A minibinder on the helical face of a putative pre-16S rRNA nuclease

The surface covered in this case centres on a helix of a putative pre-16S rRNA nuclease from Succinivibrionaceae. Lysine and arginine side chains line the helix, which ends in a turn with exposed backbone. A patch of isoleucine, proline and leucine lies to one side, and a phenylalanine from the target's C-terminal region lies to the other. All structures and binding effects described here are computed, not measured.

The target sequence is: MTAGRVLAFDFGVNHIGVAVGNEAVGSVQALTTLKARDGIPRPEDLQDLFTKWQPEFVVVGYPLNMDGSDELMGKRARKFGRRLMSTFGVRVYFKDERLSSAAAKEEIFTYQGGYRALMDKDRIDASAAKIILEGFFAVGGRQSVTDFCDPAAFQGKKAKKGPATSQEQ

The starting design, a helical minibinder of 68 residues, is: MDLSHEERIALIRENPYDPEVARRIMQFFRKNWLANWESEEFEEGHDETYDLLAEYYTSDQLLDFAAN

Computed backbone of the complex, before any changes:
């Protein structure tokens, strides 16, 4: 496991964009896009990513819509993050990414090849994941985020922790 | 671990403060999730189990159980 290494995911039902970065140096790179069915990518594609990159932690974009909350997509993104944590034993953080796709299209158009690059949905989705990770670093990264695997804390509500202190007897 | 979903739930409820029970169950999901990645039944079982464990353990504890 490389210190500071992170994978970021732009969650979606048909495609999941992937970026890689390092929090210690602030680097971010759009990496690839995973094909998904109903928000579920192929398990071998995920295993290959985690084997190759061995991230210390993961960031998942939380795809809320500005003109109305898409609670189903937010719940699916939370489930995706929870699955990653349970499957790979990795800490997962959530980032609000409501405008990341628009920002990704602008970046591709301006810096990566104009209208031809915009026809490449894989590039758009991977660039959205890059923007999610850049946004995560810009707000202070792990130092500014206190919860993981719980979208409620992302929206100002904390996951309830029961009376876990009974273990201390 | 060769328990059904209902048996895993019962095991947690009978031993809610035993972290070794929680660890074995989180390790079960870690070892089996990739083979069951597309199973709605497995996902529902995992989520139900996680929600039950979260009544007794913090997210940091559950991460530790899955990681180790």
């Amino acid at each position: 496991m490389t210190a500071g290494r992170v994978l970021a995911f732009d969650f979606g039902v048909n495609h999941i964009g992937v970026a890689v970065g390092n929090e210690a140096v602030g680097s971010v790179q759009a990496l690839t896009t995973l094909k998904a069915r109903d928000g579920i990518p192929r398990p071998e594609d995920l295993q290959d990513l985690f084997t190759k990159w061995q991230p210390e932690f993961v960031v998942v974009g939380y795809p809320l819509n500005m003109d109305g909350s898409d609670e189903l997509m937010g719940k699916r993104a939370r489930k995706f993050g929870r699955r990653l944590m349970s499957t790979f034993g990795v800490r997962v953080y959530f980032k609000d990414e409501r405008l990341s796709s628009a920002a990704a299209k602008e970046e591709i158009f301006t810096y990566q090849g104009g209208y031809r690059a915009l026809m490449d949905k894989d590039r758009i989705d991977a660039s959205a994941a890059k923007i999610i990770l850049e946004g995560f670093f810009a707000v202070g990264g792990r130092q500014s985020v206190t919860d993981f695997c719980d979208p409620a804390a992302f929206q100002g509500k904390k996951a309830k922790k029961g009376p876990a202190t009974s273990q201390e007897q | 671990m060769d328990l059904s979903h209902e048996e895993r739930i019962a095991l947690i409820r009978e031993n809610p403060y035993d972290p070794e029970v929680a660890r074995r169950i989180m390790q079960f999901f870690r070892k089996n999730w990739l083979a069951n990645w597309e199973s709605e039944e497995f996902e529902e079982g995992h989520d139900e189990t996680y929600d039950l464990l979260a009544e007794y353990y913090t997210s940091d504890q559950l991460l530790d159980f899955a990681a180790n």

Each trial compares a variant with the current lead, the best design up to that point. The starting design is the first lead.

The first trial is H46→L, in the binder's third helix, and its predicted effect is to reduce binding greatly. The histidine rests against target R82 and S86 and hydrogen bonds to the serine. Leucine has no polar group for that bond, which may explain the loss, though the variant cannot be placed reliably on the target.

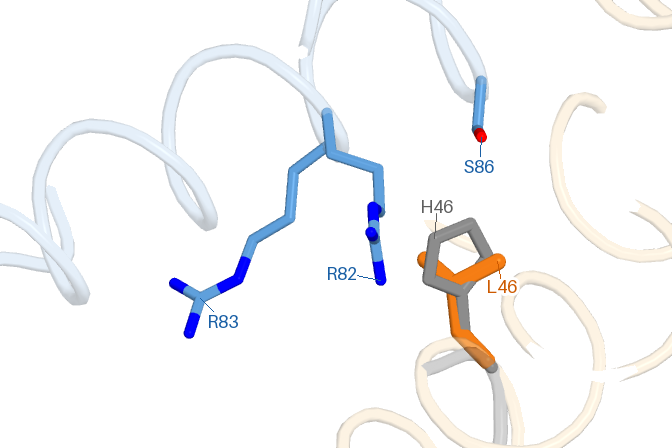
H46→L, overlaid on the lead's pose near target R82, R83 and S86, with the old side chain gray, the new one orange and target residues blue. Throughout, dashed lines are the polar contacts of just the one model drawn; the discussion ignores those that don't recur across predictions.

If W37→V is made in the loop after the binder's second helix, the current lead is expected to remain by far the better binder. The tryptophan spreads across target I40, P43, L46, R83 and T87 and hydrogen bonds to the backbone of P41. No dependable binding mode emerges with valine, which is plausibly too small to cover enough of this patch in the starting design.

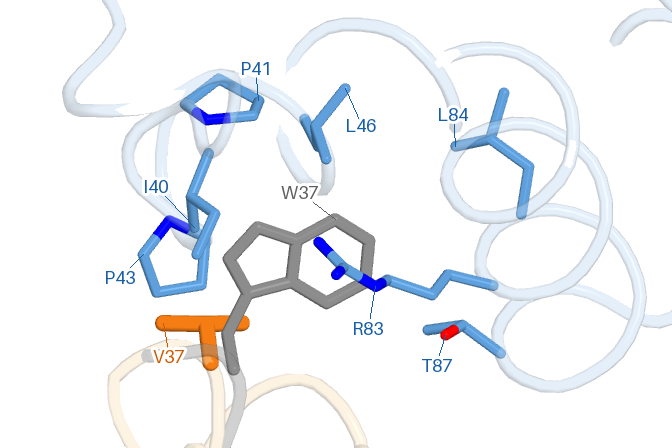
W37→V, overlaid on the lead's pose near target I40, P41, P43, L46 and R83.

In brief, the prediction for H46→S is much worse binding. Serine is polar, but probably too short to reproduce the histidine's contacts with target R82 and S86, and the modelled complex is again uncertain. Together with the leucine result, this suggests that the site favors the ring's combination of shape and hydrogen bonding.

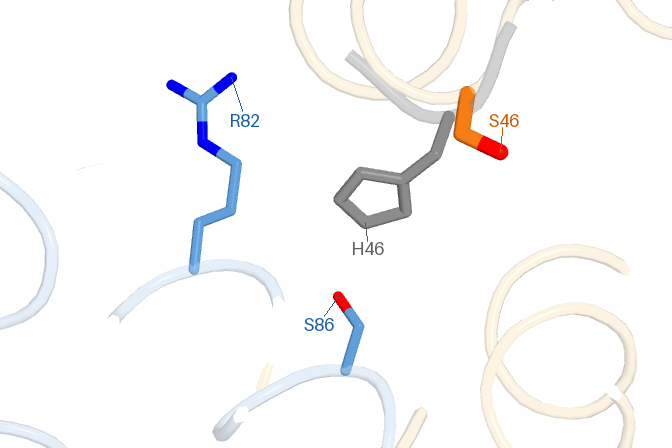
H46→S, overlaid on the lead's pose near target R82 and S86.

Next to the current lead, the R30→N variant is predicted to bind far more weakly. From the binder's second helix, the arginine donates a hydrogen bond to the backbone of target F88, at the end of the central helix. Asparagine's shorter reach may be at fault, but without a credible bound structure the cause stays open.

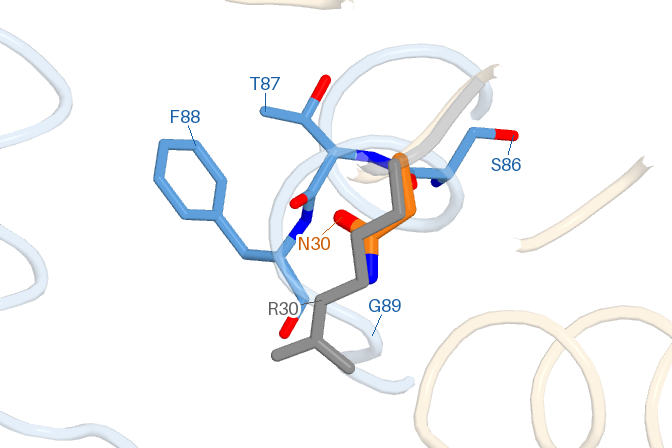
R30→N, overlaid on the lead's pose near target T87, F88 and G89.

With the current lead as the baseline, E38→V and D47→E together sharply lower predicted affinity. Binder E38, in the loop, only grazes target I40, while D47, in the third helix, forms salt bridges with target K79 and R82. Glutamate keeps the charge but moves it outward, and valine may constrain the loop. The variant has no settled placement, and either substitution could be responsible.

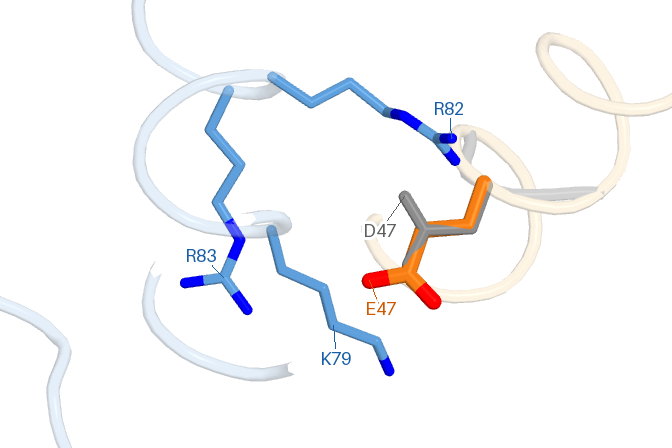
D47→E, overlaid on the lead's pose near target K79, R82 and R83.

A67→R, on the binder's fourth helix, sends predicted binding up by a wide margin, and the variant becomes the current lead. Alanine simply lies against target G89. Arginine keeps that contact and adds a hydrogen bond to the glycine's accessible backbone, apparently at little cost from the nearby positive charge of target R91. Elsewhere, binder E43 gains contact with target K79 and binder E44 forms a salt bridge to it, while binder R30 loses its bond to target F88. The benefit may therefore not be wholly local.

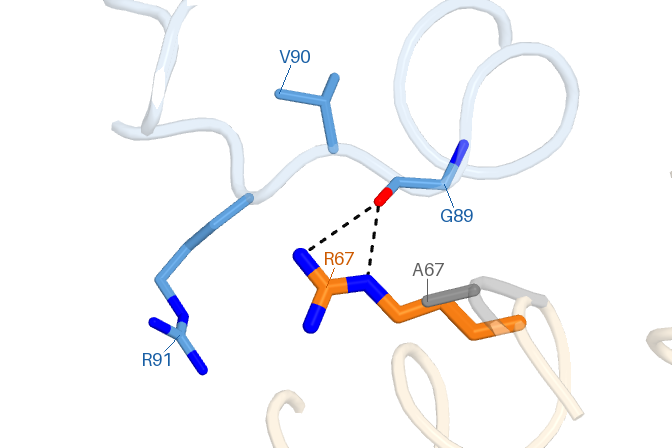
A67→R beside target G89, V90 and R91.

What the pair W33→K and W37→D does to predicted binding is reduce it severely. Binder W33, in the second helix, leans on target R83 and S86, and binder W37 covers the nonpolar patch around target P43. The variant yields no trustworthy complex. A lysine near target R83 and a carboxylate on a nonpolar surface both seem ill suited, but their effects cannot be separated.

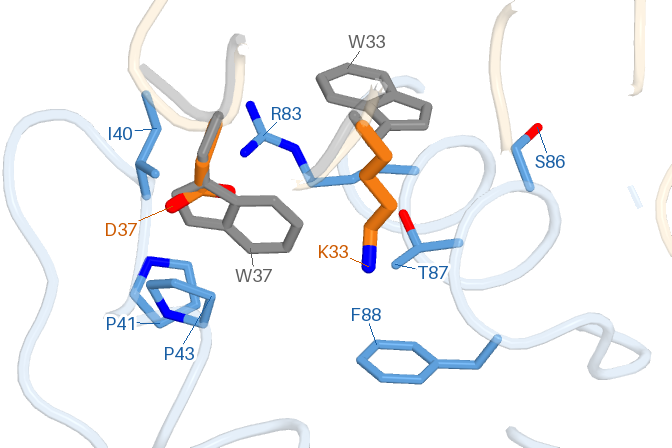
W33→K and W37→D, overlaid on the lead's pose near target I40, P43, R83 and S86.

If E43→R goes ahead in the binder's third helix, the current lead is roughly matched in predicted binding, so the substitution is not kept here. Glutamate touches target K79 and pairs with R83, whereas arginine lies along target I40 and R83, bringing like charges together. Salt bridges from binder E44 and D47 to target K79 and R82 also lapse, but binder R30 gains contact with target F88 and G89, and binder W33 with target T87. New packing appears to offset lost charge pairing.

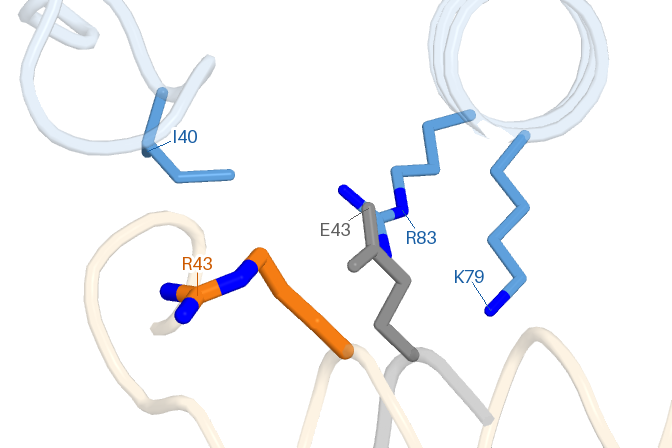
E43→R beside target I40, K79 and R83.

The computed verdict on E38→F with L63→I is much worse. Binder E38 has only a glancing contact with target I40, but L63, in the fourth helix, nestles among target M85, G89, V90, R91 and F148. Isoleucine branches closer to the backbone and may fit that hollow poorly. The variant's position is uncertain, however, and the bulky ring added to the loop could also be the cause.

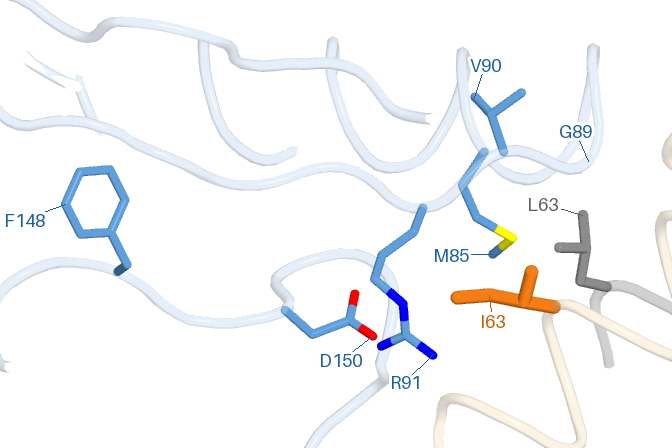
L63→I among target M85, G89, V90, R91 and F148.

Beside the current lead, the T58→L variant is predicted to bind about equally well, and it is not carried forward. In the loop before the binder's fourth helix, threonine touches target T165, while leucine touches target K161 instead. Both partners belong to the target's probably flexible tail, where an exchange of contacts may count for little.

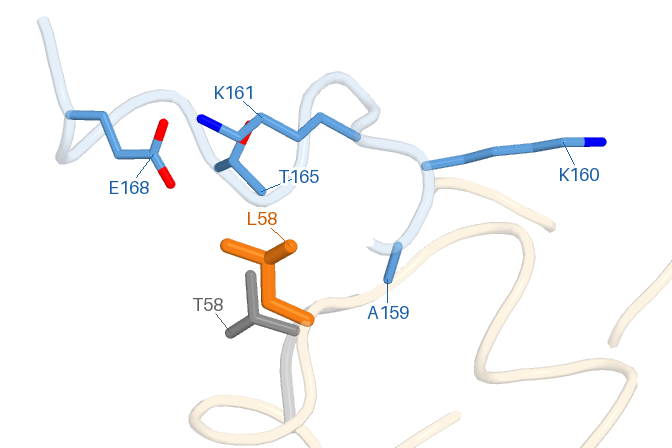
T58→L near target K160, K161 and T165.

Against the same baseline, Y17→F lowers predicted affinity. The substitution removes a hydroxyl from a binder loop, where neither ring keeps a lasting contact with the target. Binder W33 even gains contact with target T87, so the interface contacts do not explain the decline.

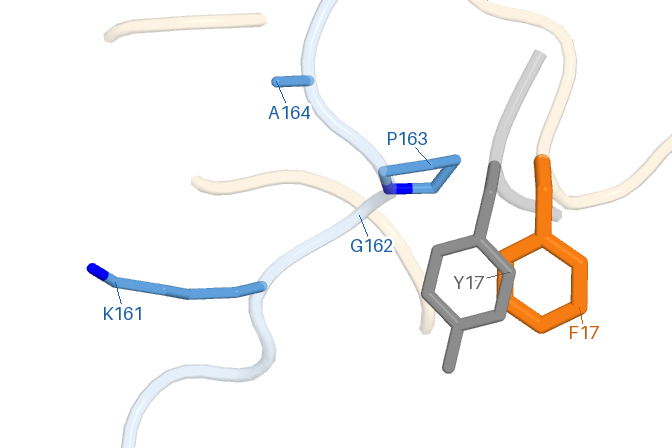
Y17→F, shown with target K161, G162, P163 and A164.

S59→D, at the start of the binder's fourth helix, brings predicted binding down. Serine hydrogen bonds to target D147 and rests on F148. Aspartate touches target F148 and C149 but loses the hydrogen bond, and the salt bridges from binder E44 and D47 to target K79 and R82 disappear. A likely difficulty is that this short side chain holds a negative charge close to the target's own aspartate.

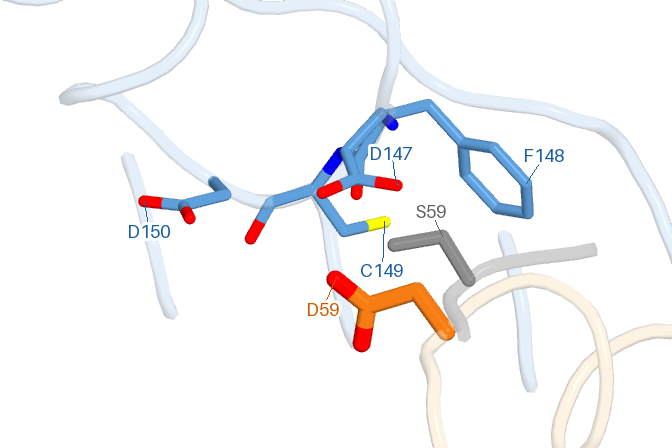
S59→D beside target D147, F148 and C149.

The predicted effect of D47→G combined with S59→E is a large reduction in binding. In the current lead, binder D47 forms salt bridges with target R78 and R82 and lies against K79, while binder S59 bonds to target D147. Glycine removes the charge and tends to destabilize a helix, and glutamate replaces the serine's hydrogen bond donor. With no convincing complex for the variant, the loss cannot be assigned to either.

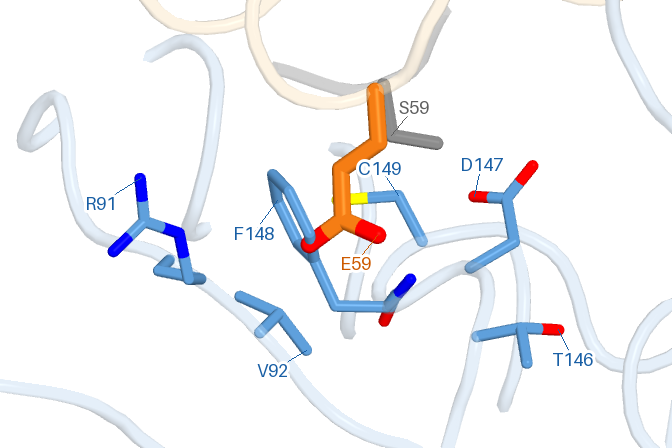
S59→E, overlaid on the lead's pose near target R91, D147, F148 and C149.

If R67→Q is made, the current lead is expected to stay the better binder. Glutamine preserves both the packing against target G89 and the hydrogen bond to its backbone, and it removes a like charge near target R91. Binder D60, however, loses contact with target F148. The local contacts do not account for the result, which suggests that arginine offers something beyond the backbone bond.

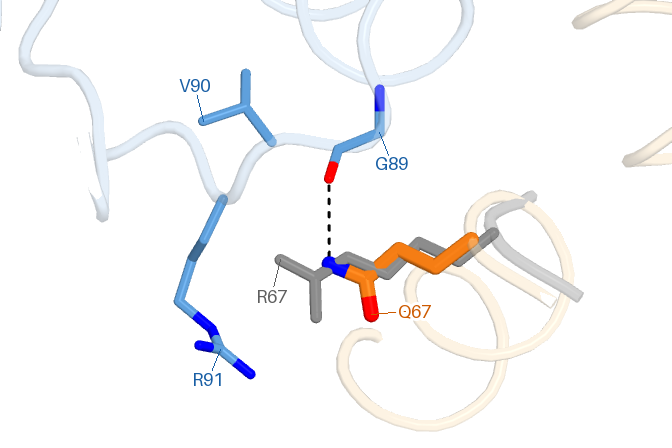
R67→Q beside target G89, V90 and R91.

For W33→M together with E43→R, the prediction in a word is better, and both substitutions join R67 in the current lead. Methionine keeps the tryptophan's contact with target R83 and exchanges S86 for T87. Binder R43 again trades a salt bridge for packing along target I40 and R83. Binder R30 settles against target F88 and G89 and regains its bond to the F88 backbone, although binder W37 loses a backbone bond to target R83 and binder D47 its bridge to target R82. Since E43→R alone is neutral, the flexible methionine appears to make the difference, by itself or in concert with the arginine.

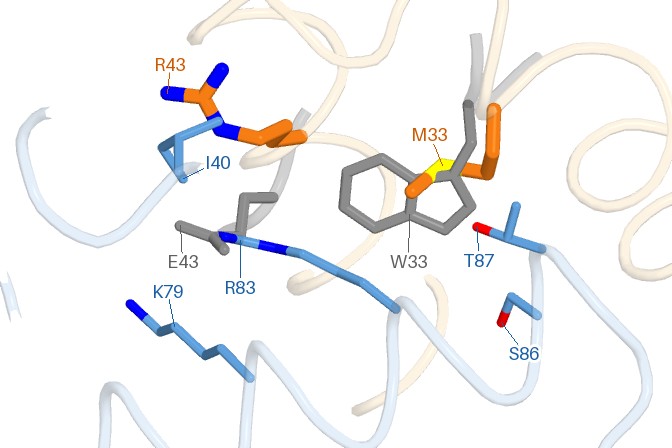
W33→M and E43→R near target I40, K79, R83, S86 and T87.

Next to this new lead, a variant with S59→E and R67→Q is predicted to bind about as well, and neither substitution is kept. Where serine touches target F148, glutamate touches C149 and reaches a salt bridge with target R82, which the shorter aspartate does not make in its trial. Glutamine again retains the contacts with target G89. The new bridge may offset the cost of losing arginine, though that cost comes from a trial on the previous lead.

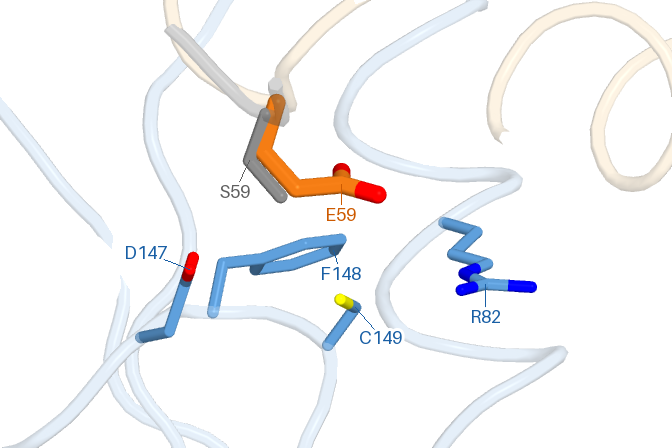
S59→E near target R82, D147, F148 and C149.

Relative to the current lead, W37→I keeps predicted affinity near baseline, and the tryptophan stays. Isoleucine holds on to target I40 and P43 but gives up P41, L46 and R83, and binder M33 also parts from target R83. The indole and its hydrogen bond thus seem dispensable in this design. The contrast with valine could reflect isoleucine's extra carbon or support from the substitutions acquired since that trial.

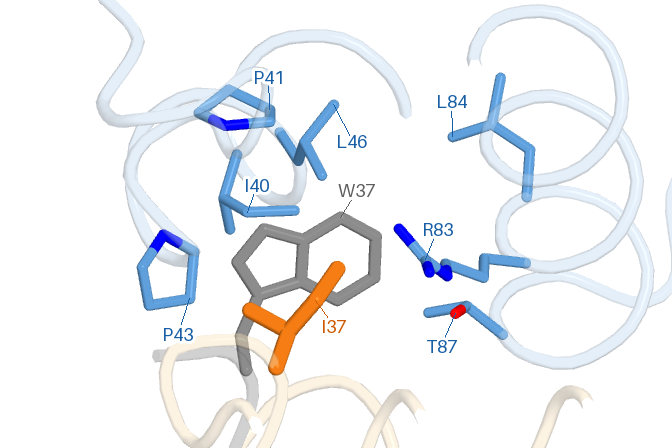
W37→I near target I40, P41, P43, L46 and R83.

R30→M and A66→V on the binder leave predicted binding essentially flat, and the lead is unchanged. The arginine bonds to the backbone of target T87 and F88 and lies against F88 and G89, whereas methionine only brushes S86 and T87. In the fourth helix, alanine scarcely reaches target M85, while valine sits against target S86. The valine may compensate, or R30 may matter less here than in the starting design.

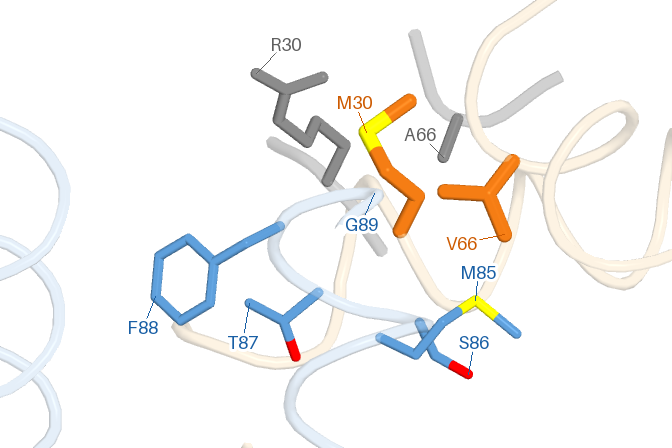
R30→M and A66→V near target M85, S86, T87, F88 and G89.

The best design overall carries W33→M, E43→R and A67→R. Its interface is modelled with confidence, and it is predicted to bind far better than the starting design.

Its sequence is: MDLSHEERIALIRENPYDPEVARRIMQFFRKNMLANWESEEFREGHDETYDLLAEYYTSDQLLDFARN

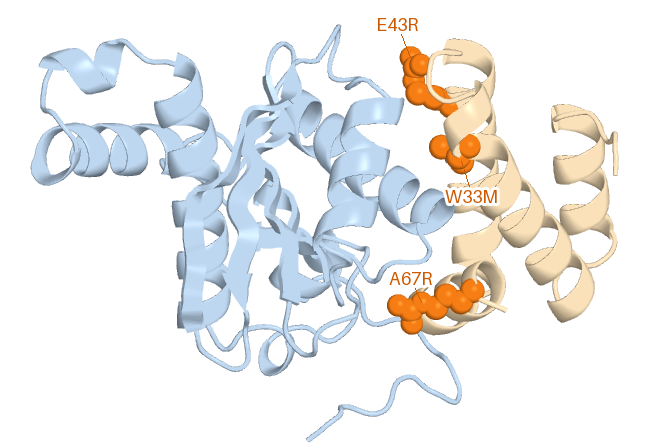
The final complex, with the target pale blue, the binder pale orange and the substituted side chains M33, R43 and R67 as orange spheres.

The predictions favor a binder that follows the target's central helix and grips both flanks. Along the helix, they favor histidine at binder position 46, bonded to target S86, with methionine at 33 against target R83 and T87. Binder D47 and D51 supply acidic partners for the target's arginines, and Y50 lies over target R82 and M85, although none of these is tested alone. Charge matching is not required everywhere, since binder position 43 accepts glutamate or arginine.

On one flank, the patch around target I40 and P43 suits a sizeable nonpolar residue at binder position 37, either tryptophan or, in the final design, isoleucine. On the other, binder L63 fills the hollow between target M85 and F148, while binder D60 pairs with target R91. The exposed backbone from target T87 to G89 suits long hydrogen bond donors, most clearly arginine at binder position 67 and less certainly arginine at 30.

In the binder, the predictions argue against leucine or serine at 46, valine at 37, asparagine at 30, aspartate at 59, phenylalanine at 17, and alanine or an uncompensated glutamine at 67. On the weaker evidence of paired substitutions, they also discourage placing charges at 33 and 37 or disturbing D47 and L63.